The target is a DUF3846 domain-containing protein from Streptomyces.

Target sequence: MPATNLALVIRPDASFDVIDWPEEMRSTLYTLYTALRCDHVDVVDVSPELSMWLDGSGITIGVPIDVPATKLYAVANGRAHQFYYGTVVITGGVDRHGDTIGLTREQCEMVLGMIGIEIPEIPHQHTK

Starting nanobody, numbered sequentially along the chain: EVQLVESGGGLVQAGGSLRLSCVASGIEWNFRTTAWYRQPPGNERDWVATIYENWMFYADSVKGRFTVSRDNAKNTLYLQMNSLEPEDTATYYCWDAVFGIWGQGTLVTVSS

In silico complex, binder last:
């Protein structure tokens, strides 16, 4: 089984970094706090295989929309119910113990590819 | 010109199963990134499922009941629909992200 030892940092300017996702549960929060530059995190379940972590403060004033992160959610769910703001960290899902796992290298590549997928405009009202 | 053609729709009783197919007419095509949508009578077209490489994503309303897959040897995308409910009654469409086009749809009617 390929190692799930990576996470993907995605920023509003579309830059990204692949970072190590630590095996030890204690280290995962420090990894998130460092990557997100925050002291409290929220998690969004993008899919059973993907979690998205973001600053838990809820402050969006003056924070740019993370279009790539919003697009990732929309691809996995058919649409986005809200915008996501600022830097996000993408990890895998949870293991059988409920602990967050990282991504394989292949999964990081797949996530980056998802950001480029076209989602159709739903014909609504004006196409009738 | 390339067209997506859905087939396999029909009338089925609640609890039954159907398998829908989508093919690209006039060319060989693999469905690397393709979605199924459905339009219930009188309603908007809603997302059902997406296949992206070897990942599959599903709307909450169909998780555990529907499975999307493809058979590259047959150039066909499938939607297996099990445990059908009357609320699944809709015209089902495939949409291919590379071509940016819709199929013409196939009607599924689930009777109670």
């Amino acid at each position: 089984m390929p190692a799930t030892n990576l996470a993907l940092v995605i920023r509003p300017d579309a830059s990204f970094d692949v970072i190590d996702w630590p095996e030890e549960m204690r280290s995962t929060l420090y990894t998130l706090y460092t990557a997100l530059r925050c002291d409290h995190v929220d998690v969004v379940d993008v899919s059973p295989e993907l979690s998205m972590w973001l600053d838990g403060s809820g402050i969006t004033i003056g924070v740019p929309i993370d279009v790539p992160a919003t697009k990732l959610y929309a691809v996995a769910n058919g649409r986005a119910h809200q915008f996501y703001y600022g830097t996000v960290v993408i990890t895998g899902g949870v293991d059988r113990h409920g602990d967050t796992i990282g991504l394989t290298r292949e999964q990081c590549e797949m996530v980056l590819g998802m950001i480029g997928i076209e989602i159709p405009e739903i014909p609504h009202q004006h196409t009738k | 010109e390339v067209q997506l053609v859905e087939s396999g729709g029909g009338l089925v009783q609640a609890g039954g199963s159907l398998r829908l197919s989508c093919v690209a007419s006039g060319i060989e095509w693999n469905f690397r990134t393709t979605a199924w949508y459905r339009q219930p009578p009188g309603n908007e077209r809603d997302w059902v499922a997406t296949i992206y490489e070897n990942w599959m994503f599903y709307a909450d309303s169909v998780k555990g009941r529907f499975t999307v897959s493809r058979d590259n040897a047959k150039n066909t995308l499938y939607l297996q629909m099990n445990s059908l409910e009357p609320e699944d009654t809709a015209t089902y469409y495939c949409w291919d992200a590379v071509f940016g086009i819709w199929g013409q749809g196939t009607l599924v009617t689930v009777s109670s």

All structures and binding outcomes here are computational predictions, and none has been measured.

Is the design with E to R at position 53 and N to T at position 54 a poorer binder than the starting nanobody? Yes, it is predicted to be far poorer. In the binder's CDR2 loop, E53 rests against target M110 and N54 grazes it. The new design has no reliable pose, so contacts cannot explain the drop. The starting nanobody remains the incumbent, the best design so far.

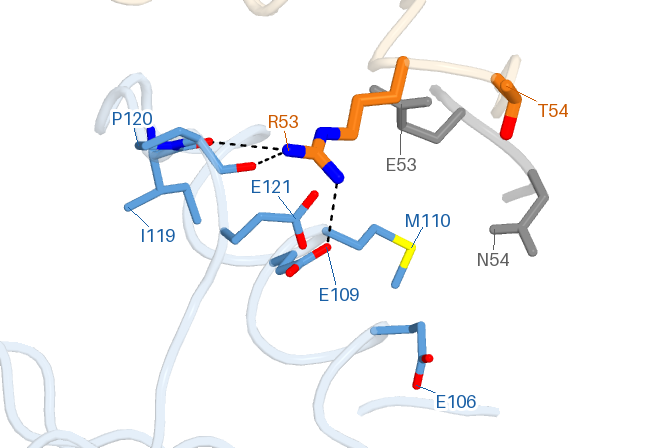
E to R at position 53 and N to T at position 54, with old side chains gray, new ones orange and target residues, including E109 and M110, blue. In every panel, a dashed line is a polar contact in that particular model; the discussion ignores those that don't recur across predictions.

Would N to T at position 54 with G to E at position 100 make a stronger or a weaker candidate? Stronger, the prediction suggests. Binder T54 still only grazes target M110. In CDR3, G100 has no steady contact, whereas E100 lies against target E118. The added packing may outweigh repulsion between these acids, though neither substitution can take sole credit. Both carry forward.

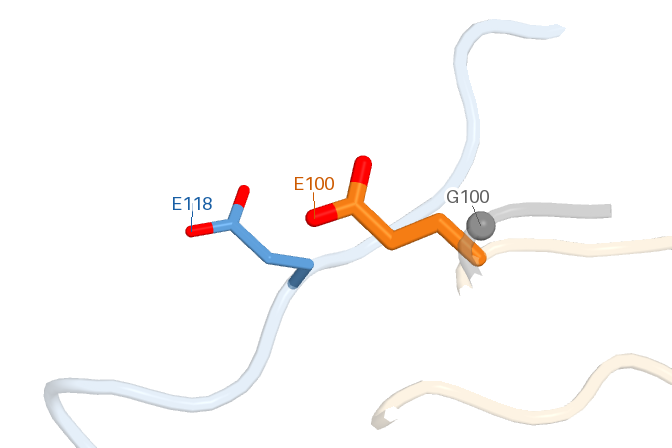
G to E at position 100, beside target E118.

Does T to L at position 33 with T to I at position 54 weaken binding? Yes, predicted binding falls sharply. In CDR1, L33 meets target I117 as threonine does, and I54 sits more fully against target M110, but the binder's framework R45 loses target I122. The larger hydrophobic side chains may disturb how the binder seats.

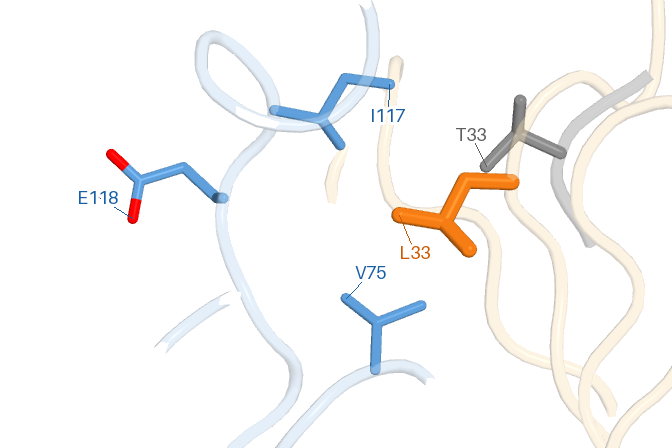
T to L at position 33, with target V75, I117 and E118.

How would Y to V at position 52 with A to Y at position 97 change engagement with the target? Modelled engagement weakens greatly. Binder Y52 lies against target M110, M114 and I117 and hydrogen-bonds to the backbone of both methionines, while A97 skims target I117 and E118. No dependable pose emerges, plausibly in part because valine lacks tyrosine's reach and hydroxyl.

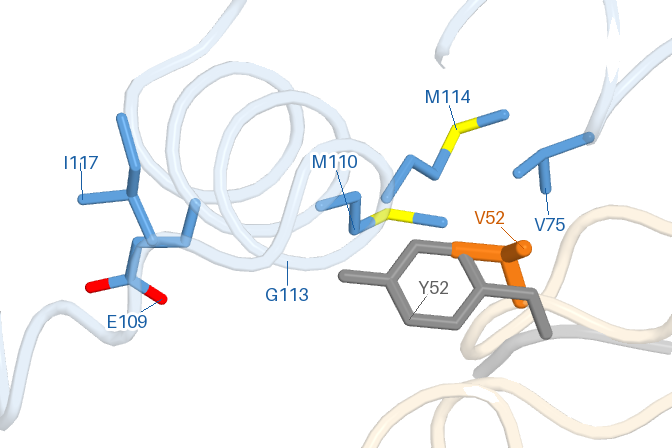
Y to V at position 52, with target M110, M114 and I117.

Where does E to R at position 53 with W to M at position 55 land relative to the incumbent? Far below it, as computed. Binder W55 covers target L50, Q107, M110, V111 and M114, a largely hydrophobic patch. M55 reaches only the methionines, and R53 lets go of target M110. The pose shifts, gaining backbone hydrogen bonds but shedding contacts with target I117, P120 and I122. Losing the broad indole ring probably hurts.

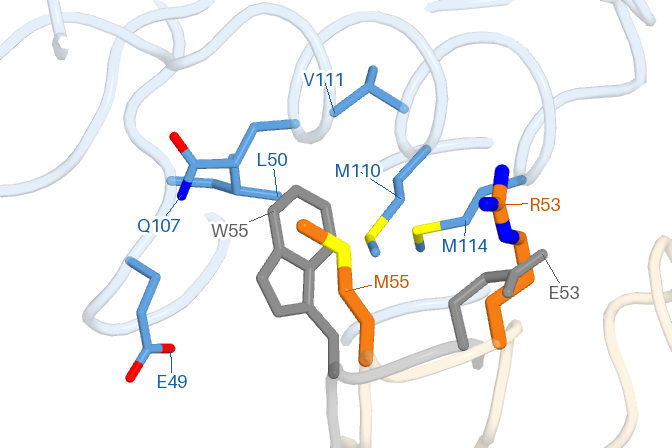
W to M at position 55 and E to R at position 53, with target L50, M110 and M114.

Is the design with W to R at position 55 and E to N at position 100 a poorer binder than the incumbent? Yes, it is expected to be much poorer. It cannot be placed confidently, so whether binder N100 still meets target E118 is unknown. Arginine would bring a charge to the hydrophobic patch under binder W55, a likely mismatch.

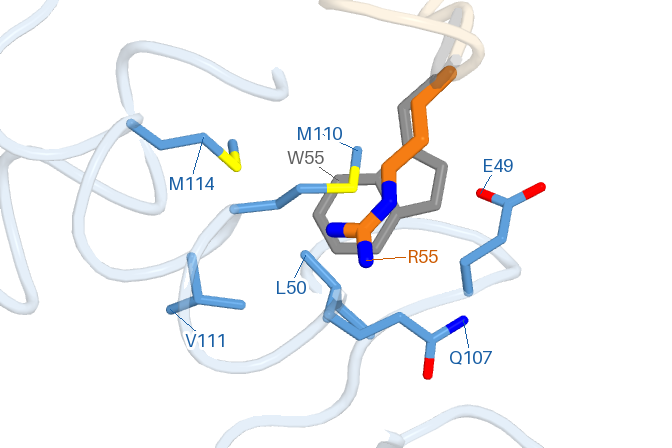
W to R at position 55, laid onto the incumbent's pose, with target L50, V111 and M114.

Would T to A at position 33 with W to M at position 55 make a stronger or a weaker candidate? Much weaker, by prediction. Alanine offers target I117 less surface, and flexible methionine replaces the flat ring spanning target L50 and V111. Reduced packing is a reasonable guess, but there is no trustworthy pose to check.

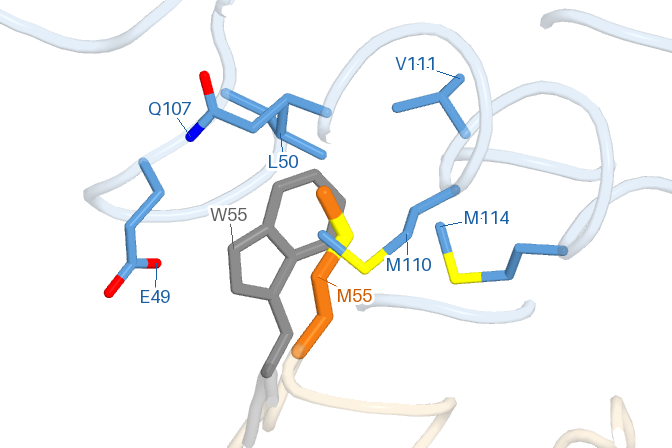
W to M at position 55, with target L50, Q107 and V111.

Does Y to P at position 52 with F to L at position 57 weaken binding? Yes, the predicted loss is large. Binder F57 nestles against target S47, A76 and M114, sharing that methionine with binder Y52. The design finds no convincing pose. Both rings are gone, and proline may also distort the CDR2 backbone.

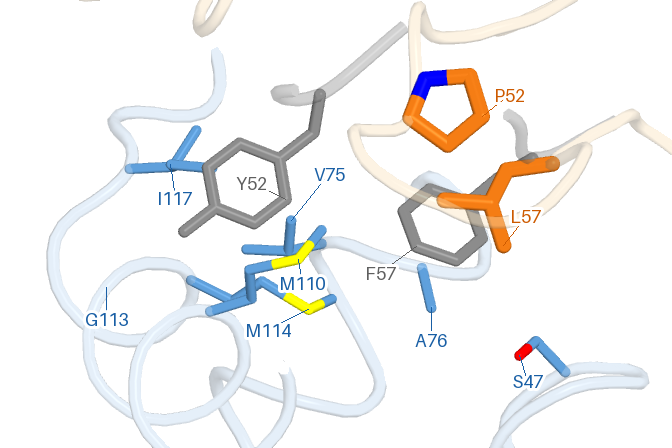
F to L at position 57 and Y to P at position 52, on the incumbent's pose, with target S47, A76 and M114.

How would E to K at position 53 with E to A at position 100 change engagement? Computed engagement weakens sharply. Binder K53 keeps the contact with target M110, while A100 no longer reaches target E118. This fits a useful role for E100, although the charge reversal at position 53 could also contribute.

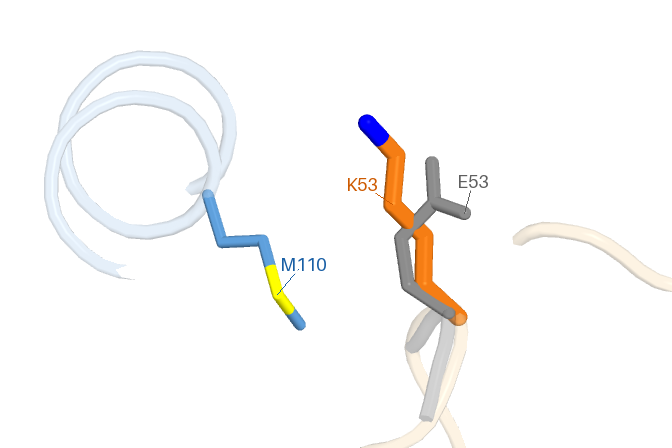
E to K at position 53, beside target M110.

Where does Y to S at position 52 with W to I at position 55 land relative to the incumbent? Far below it in the predictions, with no settled pose. Serine and isoleucine are probably too small to replace the rings that cover target M110 and M114.

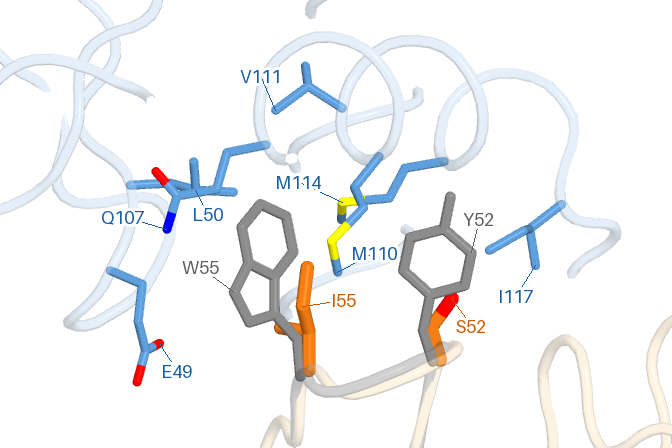
W to I at position 55 and Y to S at position 52, on the incumbent's pose, with target L50, M110 and M114.

Is the design with T to L at position 33 and F to L at position 57 a poorer binder? Yes, it is modelled as far poorer. Its placement is uncertain, but leucine may be too bulky for threonine's spot by target I117, and a poor match for the flat ring against target A76 and M114.

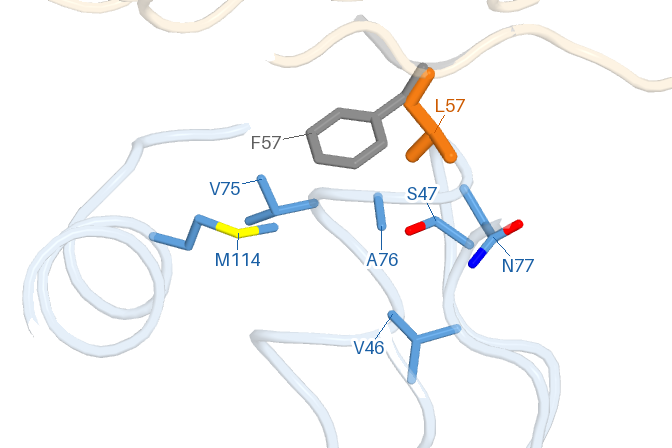
F to L at position 57, on the incumbent's pose, with target S47, A76 and M114.

Would E to R at position 53 with A to W at position 97 make a stronger or a weaker candidate? Stronger, it seems from the prediction. Binder R53 stays against target M110. Where A97 merely brushes target I117 and E118, W97 settles on A74 and V75 in a target helix. The pose shifts: binder T33 trades target I117 for V75 and a hydrogen bond to the M114 backbone, binder Y37 trades target P120 for a hydrogen bond to the G78 backbone, and binder R45 leaves target I122. A large ring on a hydrophobic helix face is a plausible source of the gain, though it is not tested alone. Both substitutions join the incumbent.

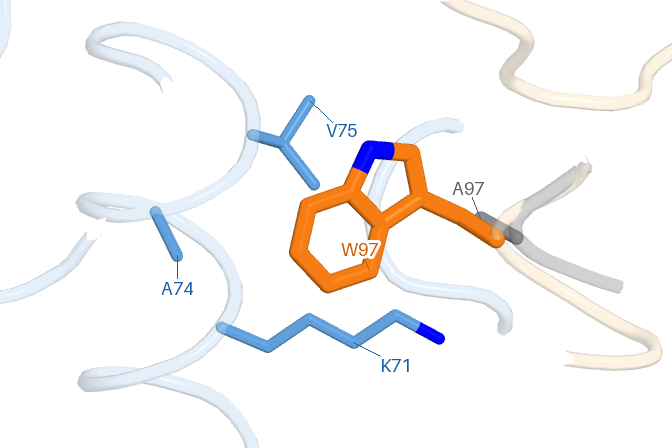
A to W at position 97, the old binder laid onto the new pose, with target K71, A74 and V75.

Does N to D at position 30 with T to A at position 33 weaken binding? Yes, it is predicted to. Binder position 30 has no steady contact either way. A33 only skims target V75 and M114, losing threonine's packing and hydrogen bond, which is the likelier cause.

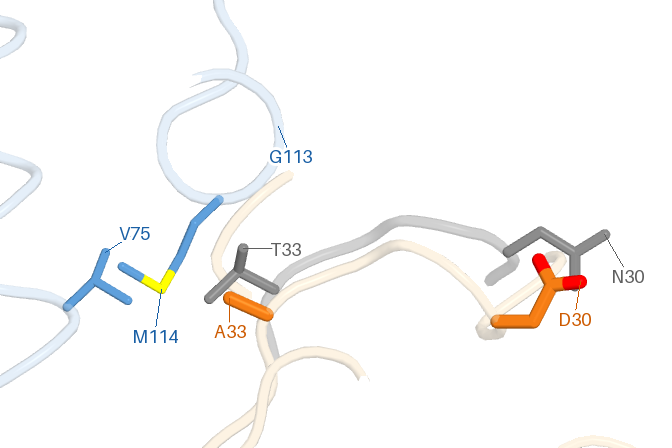
T to A at position 33 and N to D at position 30, with target V75, G113 and M114.

How would Y to G at position 52 with F to V at position 57 change engagement? It is expected to weaken greatly. In the incumbent, Y52 now covers target M110, G113 and M114, while F57 still meets target S47, A76 and M114. Stripping both rings presumably leaves too little to fill this space, and no reliable pose results.

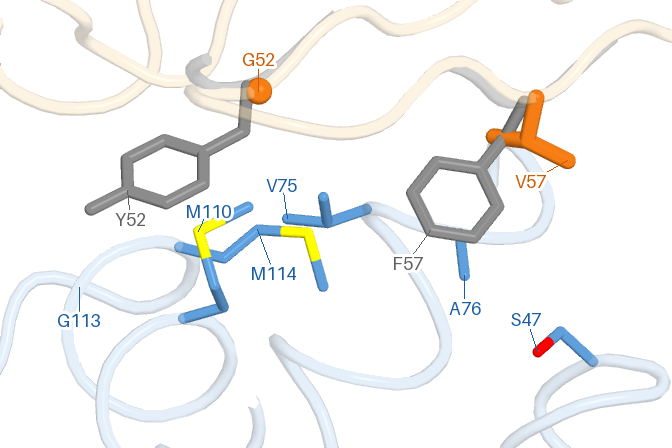
F to V at position 57 and Y to G at position 52, on the incumbent's pose, with target A76, G113 and M114.

Where does T to I at position 50 with Y to I at position 52 land relative to the incumbent? Far below it, by computation. In CDR2, T50 touches target V75 and hydrogen-bonds to its backbone. Isoleucine supplies neither threonine's hydroxyl nor tyrosine's ring, which may be why the design cannot be placed with confidence.

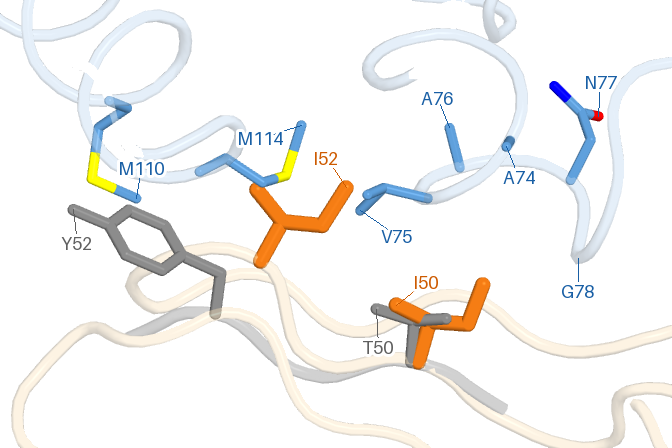
Y to I at position 52 and T to I at position 50, on the incumbent's pose, with target V75, M110 and M114.

Is the design with T to M at position 33 and Y to L at position 52 a poorer binder? Yes, it is predicted to be much poorer. No clear pose forms. Methionine lacks a hydroxyl to offer the target's M114 backbone and may crowd target V75, while leucine probably covers target M110 and G113 less well than tyrosine.

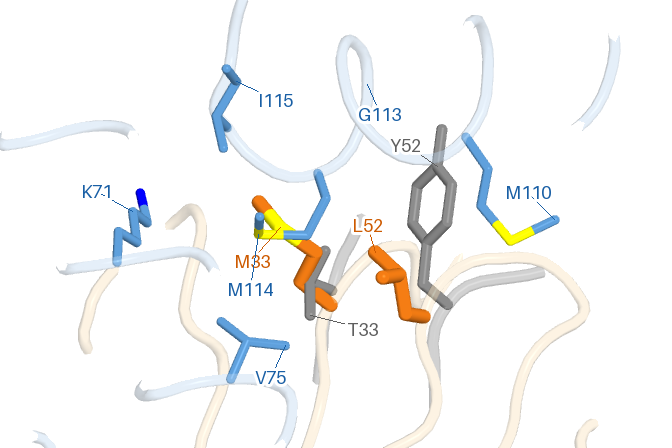
T to M at position 33 and Y to L at position 52, with target V75, M110 and M114.

Would F to Y at position 31 with V to N at position 98 make a stronger or a weaker candidate? Stronger, as modelled. These CDR1 and CDR3 positions both become more polar, but neither steadily touches the target before or after, so contacts do not explain the gain. This design becomes the incumbent.

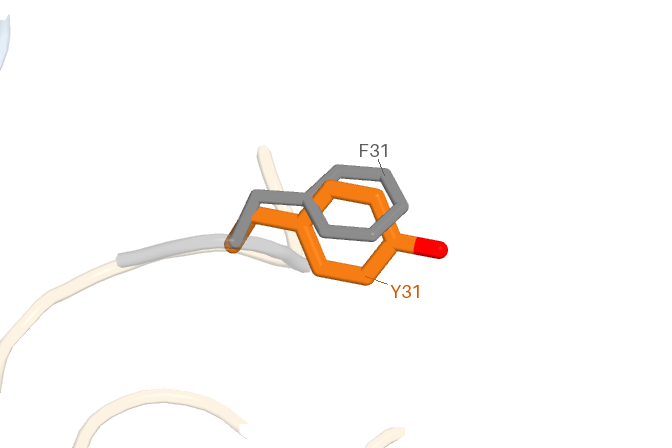
F to Y at position 31, with no target residue near enough to draw.

Does T to S at position 33 with W to M at position 55 weaken binding? Yes, computed binding drops steeply. Binder S33 keeps the hydrogen bond to the target's M114 backbone but, lacking threonine's methyl group, loses target V75. M55 gives up target L50, Q107 and V111, and binder W97 loses its contact with target K71. Keeping the hydrogen bond apparently cannot offset so much lost packing.

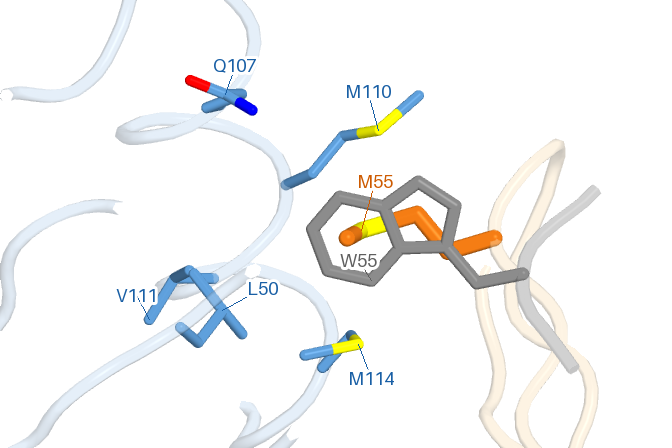
W to M at position 55, with target L50, Q107, M110, V111 and M114.

How would T to S at both positions 50 and 54 change engagement? Predicted engagement weakens. Binder S50 retains both the packing and the backbone hydrogen bond with target V75, and S54 still grazes target M110. The contacts offer no explanation, and the incumbent stands.

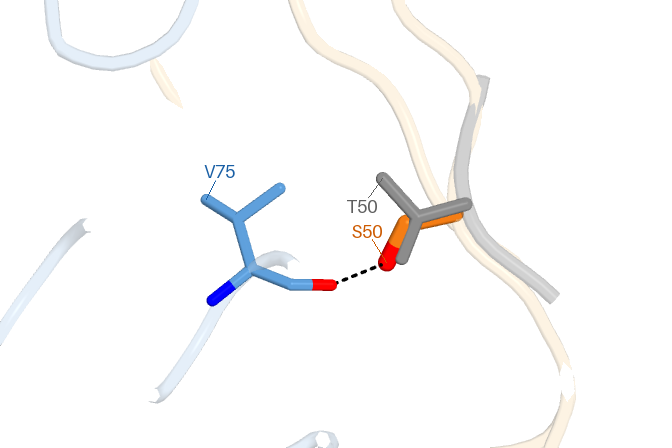
T to S at position 50, beside target V75.

The best design overall is predicted to bind far better than the start, with a confidently modelled interface. It carries F to Y at position 31, E to R at position 53, N to T at position 54, A to W at position 97, V to N at position 98 and G to E at position 100.

Final sequence: EVQLVESGGGLVQAGGSLRLSCVASGIEWNYRTTAWYRQPPGNERDWVATIYRTWMFYADSVKGRFTVSRDNAKNTLYLQMNSLEPEDTATYYCWDWNFEIWGQGTLVTVSS

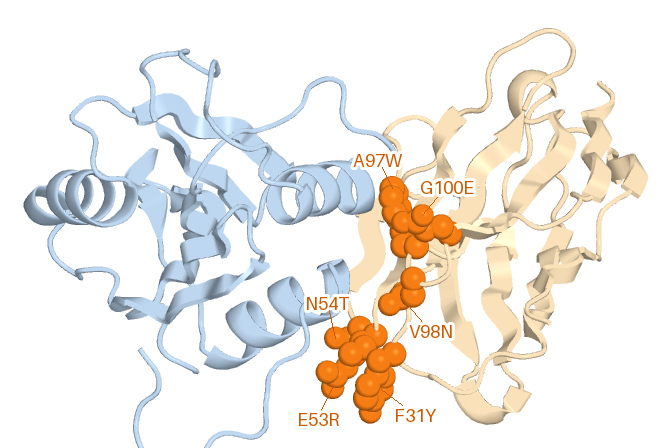
The final complex, with the target pale blue, the binder pale orange and side chains that differ from the start as orange spheres.

The predictions favor a binder that lays aromatic rings across the target's helical surfaces around V75 and M110 to M114. In CDR2, that means Y52 over target M110, G113 and M114, W55 stretching to target L50 and V111, and F57 by target S47 and A76. In CDR3, W97 covers target K71, A74 and V75.

They also favor threonine at binder positions 33 and 50, small side chains that combine packing against target V75 with hydrogen bonds to the target backbone. The binder's framework Y37 and W47, never varied, meet the target around G78. Binder R53 touches target M110, but arginine there appears in both better and much worse designs, so no charge preference is established.

The changes to avoid, by these predictions, are swapping the CDR2 rings for smaller or charged side chains and enlarging or trimming T33 and T50. Because every design pairs its substitutions, each single-position preference remains an inference.